# Interface changes in a minibinder against an IF5A domain protein

The target was the translation elongation factor IF5A C-terminal domain-containing protein from Brassiceae.

Target sequence: MTESSDAGASMASKIGNLRLASDIDINDHIDLSGKPCRVIDLYTKRGLCHLHTINILTGYFVRRIVPISTEFVIPDVSRDLYQLTGISYKDDSVTLLHHSGAYTRDDIFLPENENLRTMMVDGFNDDKRVIVGIVTSLGQDAVYAVDVYQTGSANDSDFVAKNVGF

Starting binder sequence: MTAGQRAVQENIDLLGSLPPESLRELKGQFKDRFRAATASGDEGIQQALMREAKAEAQRLRQRYRNSDDDKPVEEEYPFSFDSDDQ

Predicted complex (target, then binder):
């Protein structure tokens, strides 16, 4: 049962966390068993929905084949950029300056993903400018992207030496 | 997003569009060849090999899409360039 236009917006808010497989598009986010995942590929074959996704908190691929009638929970996802300004090996954590320059944070762990971790540690220790993407979803924060810029650049227009992103 | 960042994400997404057995097959075909190309230092050889690997990944994706493998699946598998044998 659906409601009027204003109630439709309220009903969409109440069921807006649920969406049918047929209404999911590439690059949408869905909650797969408590994992916030970005849809990489989605297609229907013989009444089954084939999903290929990536867990944005971990970088693991998550694959599911489910009935086309399956409903998915849609998680809130936010992303923001920071400059890496410090590493605490004692705490296995980092200090980050928000790209606006307005605040710092020190509540993020170095990522377990070896590609991301190595890029951050090597870039920082080599005095390169390291930009870190932080994703927040389902009450968790994680590094999802790292860009490392060359030493000696007066601005960002020179080039990114390395990058990875989920 | 820069063009370089977009290209990296597209490559990651292509790998993620493969089931794990196809990803292993792809890595097995190219691991030693990428190692040799990297040791050569020749960017032309490296770029040509990357194009070949991308084309093969696209072929495997299409082959999987055309297959009869429709059983319900829940799988999770890692993405890593450096800690997995490529």
């Amino acid at each position: 049962m659906t409601e009027s236009s204003d109630a439709g917006a309220s009903m969409a808010s109440k069921i807006g966390n649920l969406r049918l497989a047929s209404d999911i598009d590439i690059n949408d986010h869905i909650d797969l068993s408590g994992k916030p995942c970005r849809v990489i590929d989605l297609y229907t074959k013989r009444g089954l929905c084939h999903l290929h996704t990536i867990n944005i908190l971990t970088g693991y691929f998550v694959r599911r084949i489910v009935p086309i009638s399956t409903e998915f929970v849609i998680p809130d996802v936010s992303r923001d950029l920071y400059q890496l300004t410090g590493i605490s090996y004692k705490d296995d954590s980092v200090t980050l300056l928000h790209h606006s320059g307005a605040y710092t944070r020190d509540d993020i762990f170095l990522p377990e993903n070896e590609n991301l971790r190595t890029m951050m540690v090597d870039g920082f220790n080599d005095d390169k400018r390291v930009i870190v993407g932080i994703v927040t979803s389902l009450g968790q924060d994680a590094v999802y992207a790292v860009d490392v810029y060359q030493t000696g650049s007066a601005n960002d227009s020179d080039f990114v030496a390395k990058n990875v992103g989920f | 997003m820069t063009a370089g960042q977009r290209a990296v994400q597209e490559n990651i997404d292509l790998l993620g569009s493969l089931p794990p057995e196809s990803l292993r097959e792809l890595k097995g075909q190219f691991k030693d060849r990428f190692r040799a190309a990297t040791a050569s230092g020749d960017e032309g050889i490296q770029q040509a090999l990357m194009r070949e690997a991308k084309a093969e990944a696209q072929r495997l994706r299409q082959r999987y899409r055309n297959s009869d493998d429709d059983k319900p699946v829940e799988e999770e598998y890692p993405f890593s360039f450096d800690s997995d044998d490529q």

All structures and outcomes described here were predicted by computation, and none was checked by experiment.

## Helix contacts and the flanks of the binder strand

The first design carried G16F+P72W. Binder Gly16, in helix 1, had hydrogen-bonded through its backbone to target His52, while the loop residue Pro72 only grazed target Ile65. The pair ranked far worse than its parent, the starting sequence. Phe16 lay against target Phe61 and Trp72 against Ile65, but the bond from position 16 to His52 disappeared, and binder Ile12 and Leu15 lost Phe61. The new phenyl ring may have displaced them, although neither change was tested alone.

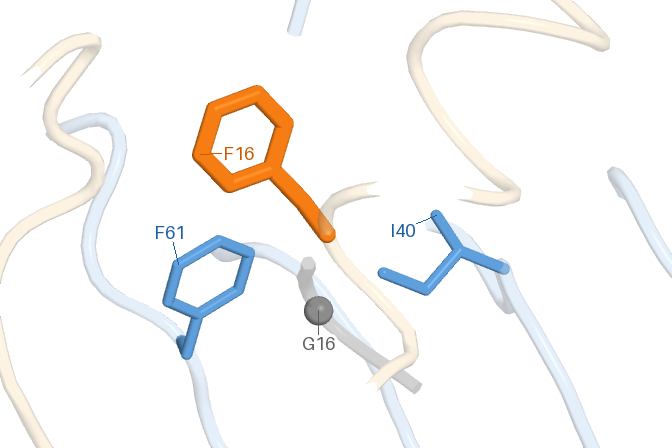
G16F near target Ile40 and Phe61, with the old side chain in gray, the new one in orange and target residues in blue. The close-ups each come from a single predicted structure, whose polar contacts are dashed; the text follows the consensus of the predictions, so the two can differ.

P78G removed a proline just beyond the binder strand that had rested on target Tyr60. The calculation favored this design, and it became the parent. Gly78 scarcely reached Tyr60 and binder Phe79 left target Phe61, but binder Tyr77 gained packing against target Arg63. A more flexible backbone perhaps let the end of the strand settle differently.

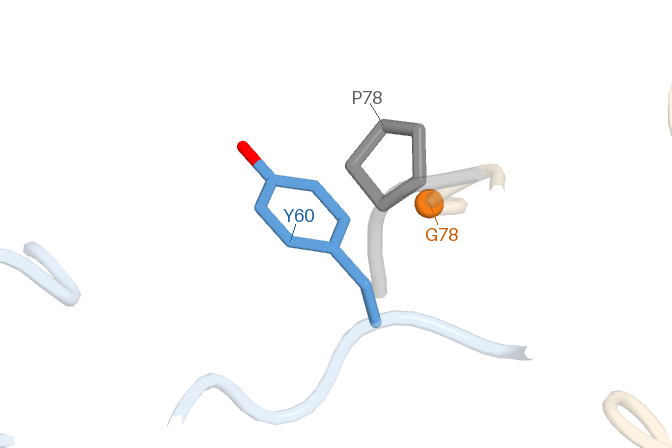
P78G beside target Tyr60.

S17F+R65F altered helices 1 and 3. The backbone of binder Ser17 had bonded to target His52, and binder Arg65 had combined a salt bridge to target Asp41 with packing on Tyr43 and a backbone hydrogen bond to Lys45. The design was strongly disfavored. It could not be placed reliably on the target, so its contacts were unknown. Losing the charge opposite Asp41 was one plausible cause.

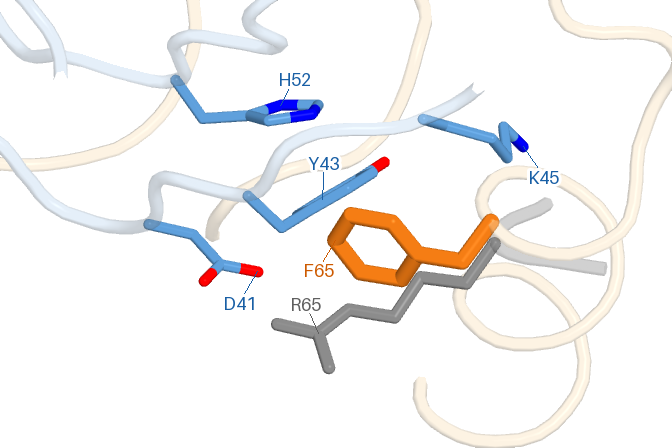
R65F superimposed on the parent's pose, with target Asp41, Tyr43, Lys45 and His52.

In L15P+E76D, the replaced leucine had touched target Phe61, and the glutamate had lain across target Lys35, Tyr60 and Val62, pairing its charge with the lysine. This design ranked far below the parent, and no dependable arrangement of the complex emerged. Proline could have distorted helix 1, and the shorter aspartate could have fallen short of Lys35.

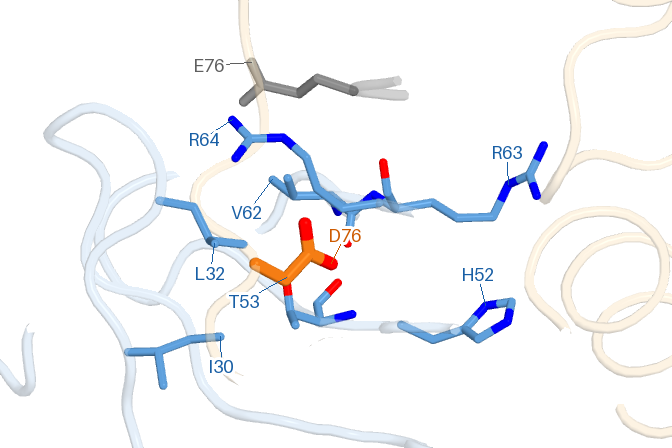
E76D overlaid on the parent's pose, among target Ile30, Leu32, His52, Thr53, Val62, Arg63 and Arg64.

I12M+P19W changed binder Ile12, then in contact with target Phe61 and Val164, and binder Pro19, a loop residue against target Arg63. The design ranked worse. Met12 reached target Ile54, Phe61 and Phe166, while Trp19 hydrogen-bonded to target Tyr43 and His52 and lay against His50, His52, Arg63 and Ile65. However, the binder shifted, separating its Leu15 from Phe61 and its Ser17 from His52. Accommodating the new side chains may have cost more than their contacts returned.

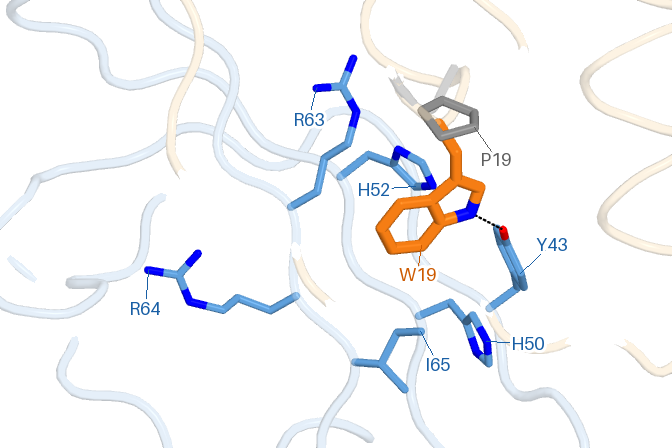
P19W with target Tyr43, His50, His52, Arg63, Arg64 and Ile65.

## The strand and the loop leading into it

A3L+Y77R paired a helix 1 position lacking any steady target contact with a strand position. Binder Tyr77 had shared a backbone hydrogen bond with target Phe61 and packed against both Phe61 and Arg63. The calculation strongly disfavored the pair. Leu3 found no partner, and Arg77 kept the backbone bond but lost the packing. Exchanging an aromatic ring for a positive charge near Arg63 seemed the likelier cause, though it was not isolated.

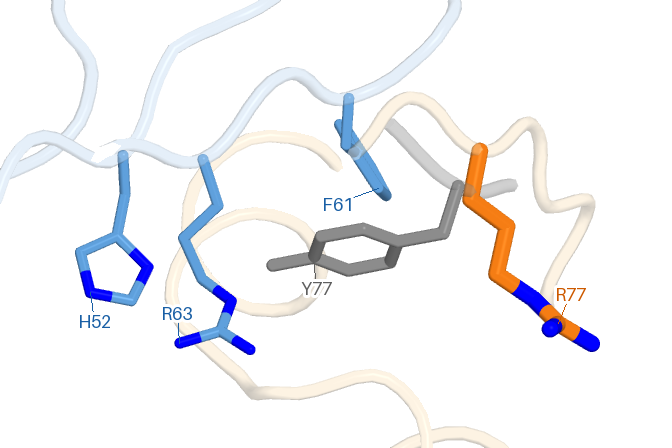
Y77R alongside target His52, Phe61 and Arg63.

K71S shortened a binder loop lysine that only brushed target Ile65. The design ranked about level with the parent, which was retained. Ser71 was equally peripheral, and although packing lapsed between binder Val8 and target Lys162 and between binder Tyr77 and target Arg63, the lysine at position 71 appeared to matter little.

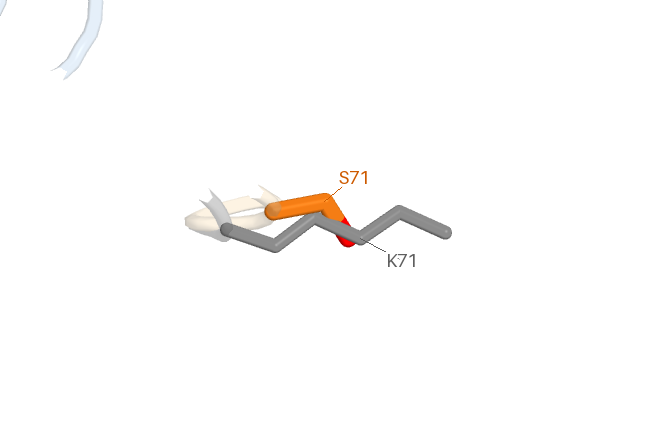
K71S, with no target residue near enough to be shown.

R35K+P72L combined a change at binder Arg35, which had no lasting target contact from helix 2, with one at Pro72, at the fringe of target Ile65. This design ranked better and became the parent. Binder Lys35 remained uninvolved, whereas Leu72 packed against target Val66 and Pro67. New salt bridges joined binder Asp69 to target Arg63 and binder Glu74 to target Lys35. Leucine plausibly suited that small nonpolar patch, but the gain could be assigned only to the pair.

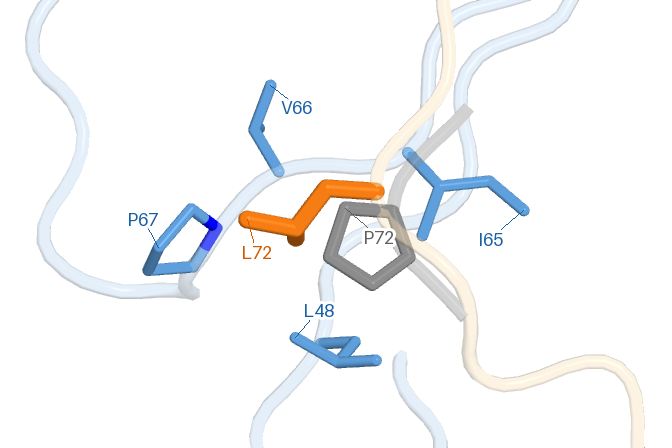
P72L with target Leu48, Ile65, Val66 and Pro67.

## The faces of helices 1 and 3

I12R+L15R replaced the aliphatic helix 1 residues that both lay on target Phe61. The result ranked far worse, and its position on the target was uncertain. Arginine is costly to remove from water, so introducing it at both sites probably spoiled the hydrophobic surface facing that ring.

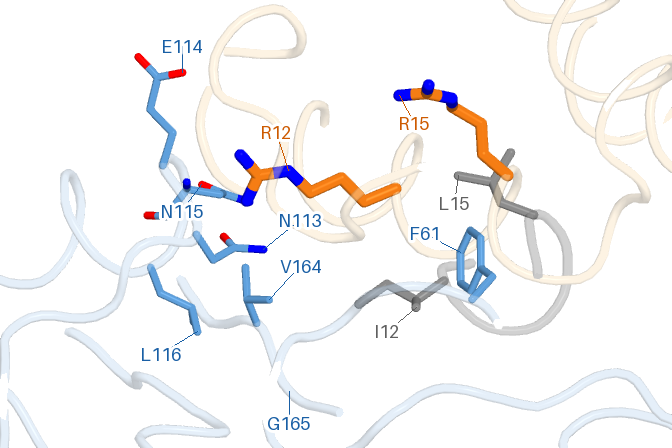
I12R+L15R laid over the parent's pose, with target Phe61, Asn113, Glu114, Asn115, Leu116, Val164 and Gly165.

R61Y exchanged binder Arg61, in helix 3, which had formed a salt bridge with target Asp41. This single change was heavily disfavored by the calculation. Tyr61 still hydrogen-bonded to Asp41, but the recently acquired salt bridges of binder Asp69 and Glu74 vanished, as did a hydrogen bond from Glu74 to target Ser33. A neutral hydroxyl was apparently a poor substitute for a positive charge here.

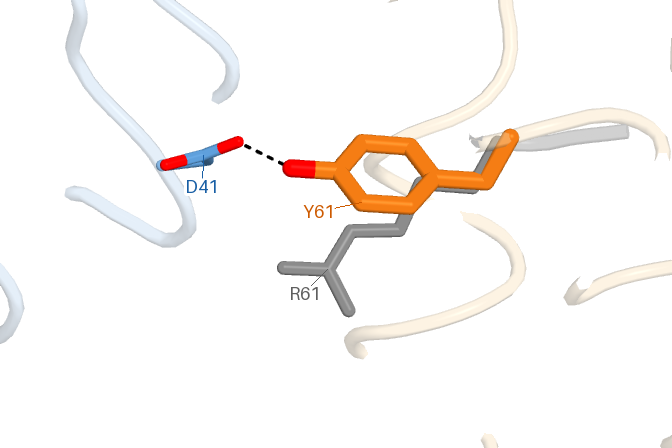
R61Y next to target Asp41.

Q9Y+V73L involved binder Gln9, which had leaned on target Arg38, and the strand residue Val73, which had met target Ile65 through packing and a backbone hydrogen bond. The design ranked far behind the parent. The binder moved, with Tyr9 against target Val164 and Leu73 detached from Ile65, only skimming target Arg46. Branched close to the backbone, valine suits strands better than leucine does, so disrupted strand pairing was a reasonable explanation, although the tyrosine might also have driven the movement.

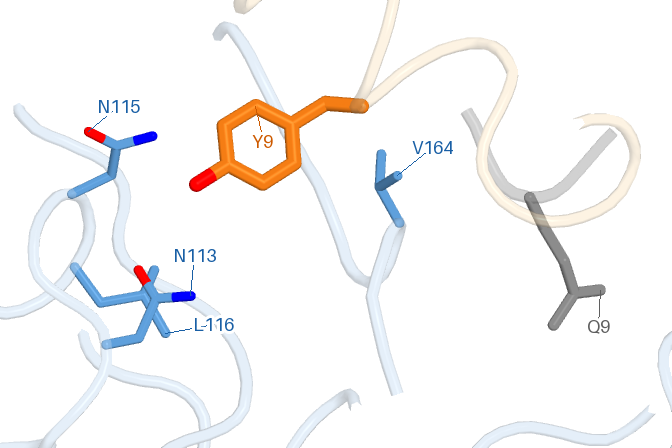
Q9Y with the parent binder laid onto the new pose, showing target Asn113, Asn115, Leu116 and Val164.

Q5H+R61M changed binder Gln5, which had hydrogen-bonded to target Asp147 and touched Asn163, together with binder Arg61, the partner of target Asp41. The calculation strongly disfavored it and gave no trustworthy placement. Methionine, like tyrosine before it, removed the charge at position 61, consistent with a need for that salt bridge, though the histidine could have contributed.

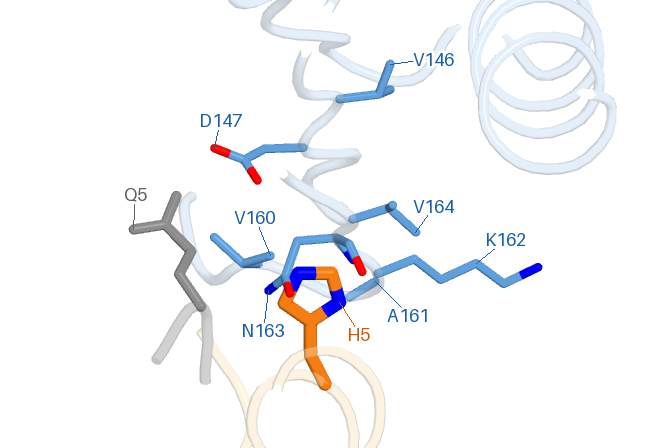
Q5H superimposed on the parent's pose, with target Val146, Asp147, Val160, Ala161, Lys162, Asn163 and Val164.

Q5H+G16M again replaced the glutamine facing target Asp147 and Asn163, now with the glycine whose backbone bonded to target His52. It ranked far worse, leaving the complex poorly defined. Both designs with a bulky residue at position 16 had thus fared badly, suggesting limited room, but so had both containing His5, and the effects could not be separated.

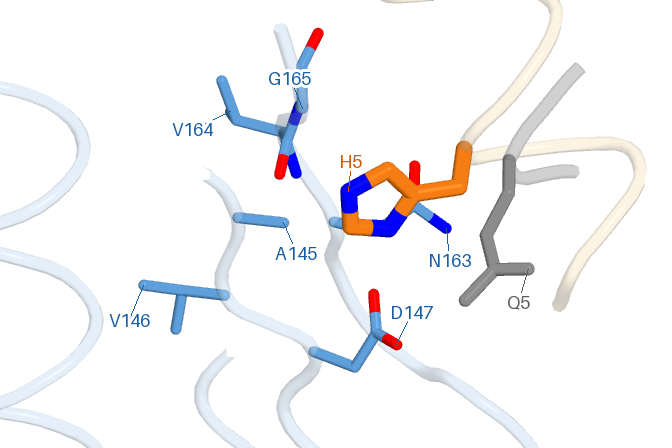
Q5H overlaid on the parent's pose, with target Ala145, Val146, Asp147, Asn163, Val164 and Gly165.

## The acidic loop and helix 1

D70I replaced a binder loop aspartate that had been salt-bridged to target Arg46. The change was strongly disfavored, and no reliable pose was obtained. Isoleucine could not pair with the arginine, and its branched, nonpolar side chain may also have reshaped the approach to the strand.

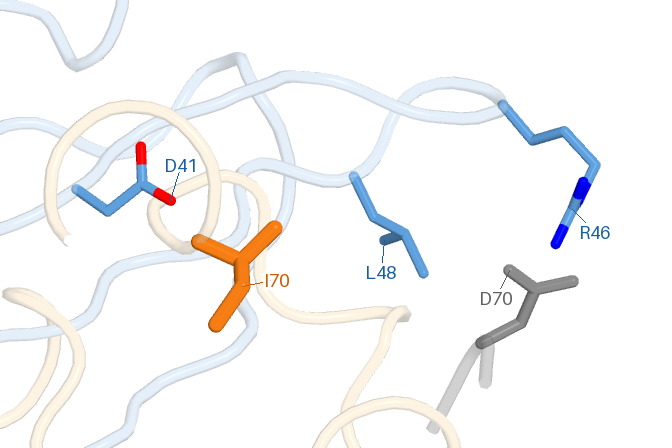
D70I laid over the parent's pose, with target Asp41, Arg46 and Leu48.

D13P altered binder Asp13, which had formed a salt bridge with target Arg38 and rested against Ile40. This design ranked far worse than the parent, without a convincing placement. Proline removed both the charge and a backbone hydrogen-bond donor within helix 1, and either loss could have been responsible.

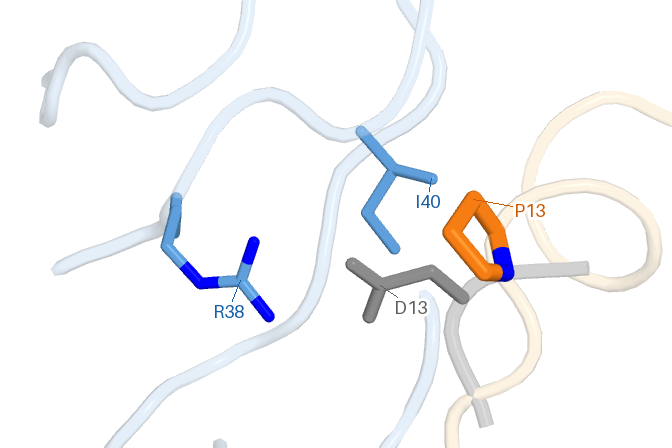
D13P beside target Arg38 and Ile40.

A7F+K71S changed binder Ala7, which had no steady target contact, and Lys71, still only marginally touching target Ile65. The calculation favored the pair, and both changes were kept. Neither new side chain gained a partner. Instead, binder Met1 met target Met119, and Gln5 traded target Asp147 for packing and a backbone hydrogen bond with Asn115, while binder Val8 and Gln9 left target Asn163 and Arg38, respectively. K71S had been neutral in an earlier parent, hinting at a role for Phe7, but direct contacts did not explain the gain.

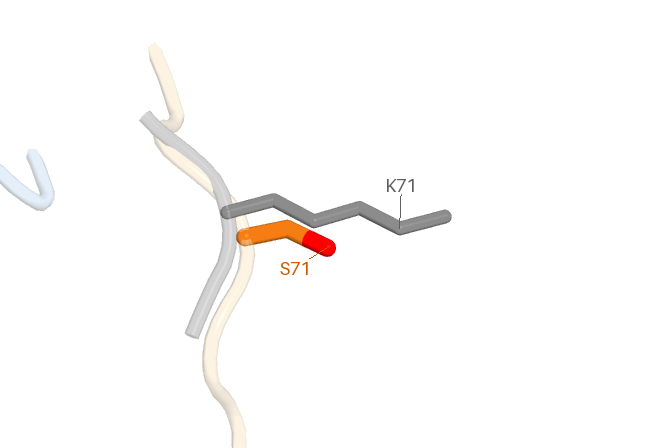
K71S, with no target residue within drawing distance.

## The interface as a whole

The best design, A7F+R35K+K71S+P72L+P78G, ranked far better than the start and had a confidently predicted interface.

Its sequence was: MTAGQRFVQENIDLLGSLPPESLRELKGQFKDRFKAATASGDEGIQQALMREAKAEAQRLRQRYRNSDDDSLVEEEYGFSFDSDDQ

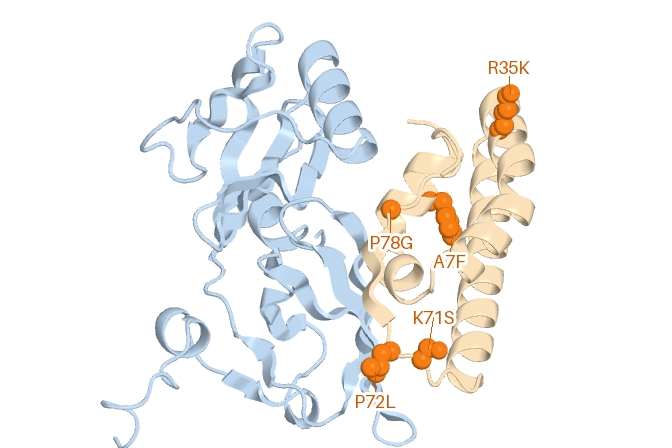
The final complex, with the target in pale blue, the binder in pale orange and side chains differing from the start as orange spheres.

The predictions favored a binder whose strand, from Val73 to Tyr77, paired with the target backbone between Phe61 and Ile65. That strand carried valine at 73, an aromatic ring at 77, and glutamates at 74, 75 and 76 facing target Arg64, Arg63 and Lys35. In helix 1, the preferred pattern was hydrophobic residues at 12 and 15, finally against target Phe166 and Phe61, an acid at 13 for target Arg38, and glycine at 16 beside target His52.

Elsewhere the predictions favored complementary charge, with binder arginines at 61 and 65 near target Asp41 and aspartates at 68 to 70 near target Arg46 and Arg63. Glycine was preferred to proline at 78, and leucine at 72 accompanied a gain. The contacts of binder Arg61, Asp70 and Leu72 were not evident in the final model, however, so their roles were less certain. Changes to avoid, several inferred only from pairs, were proline within helix 1, charge at 12 and 15, bulk at 16 or 19, disruption of the strand, and removal of the charges facing target Arg38, Asp41 and Arg46.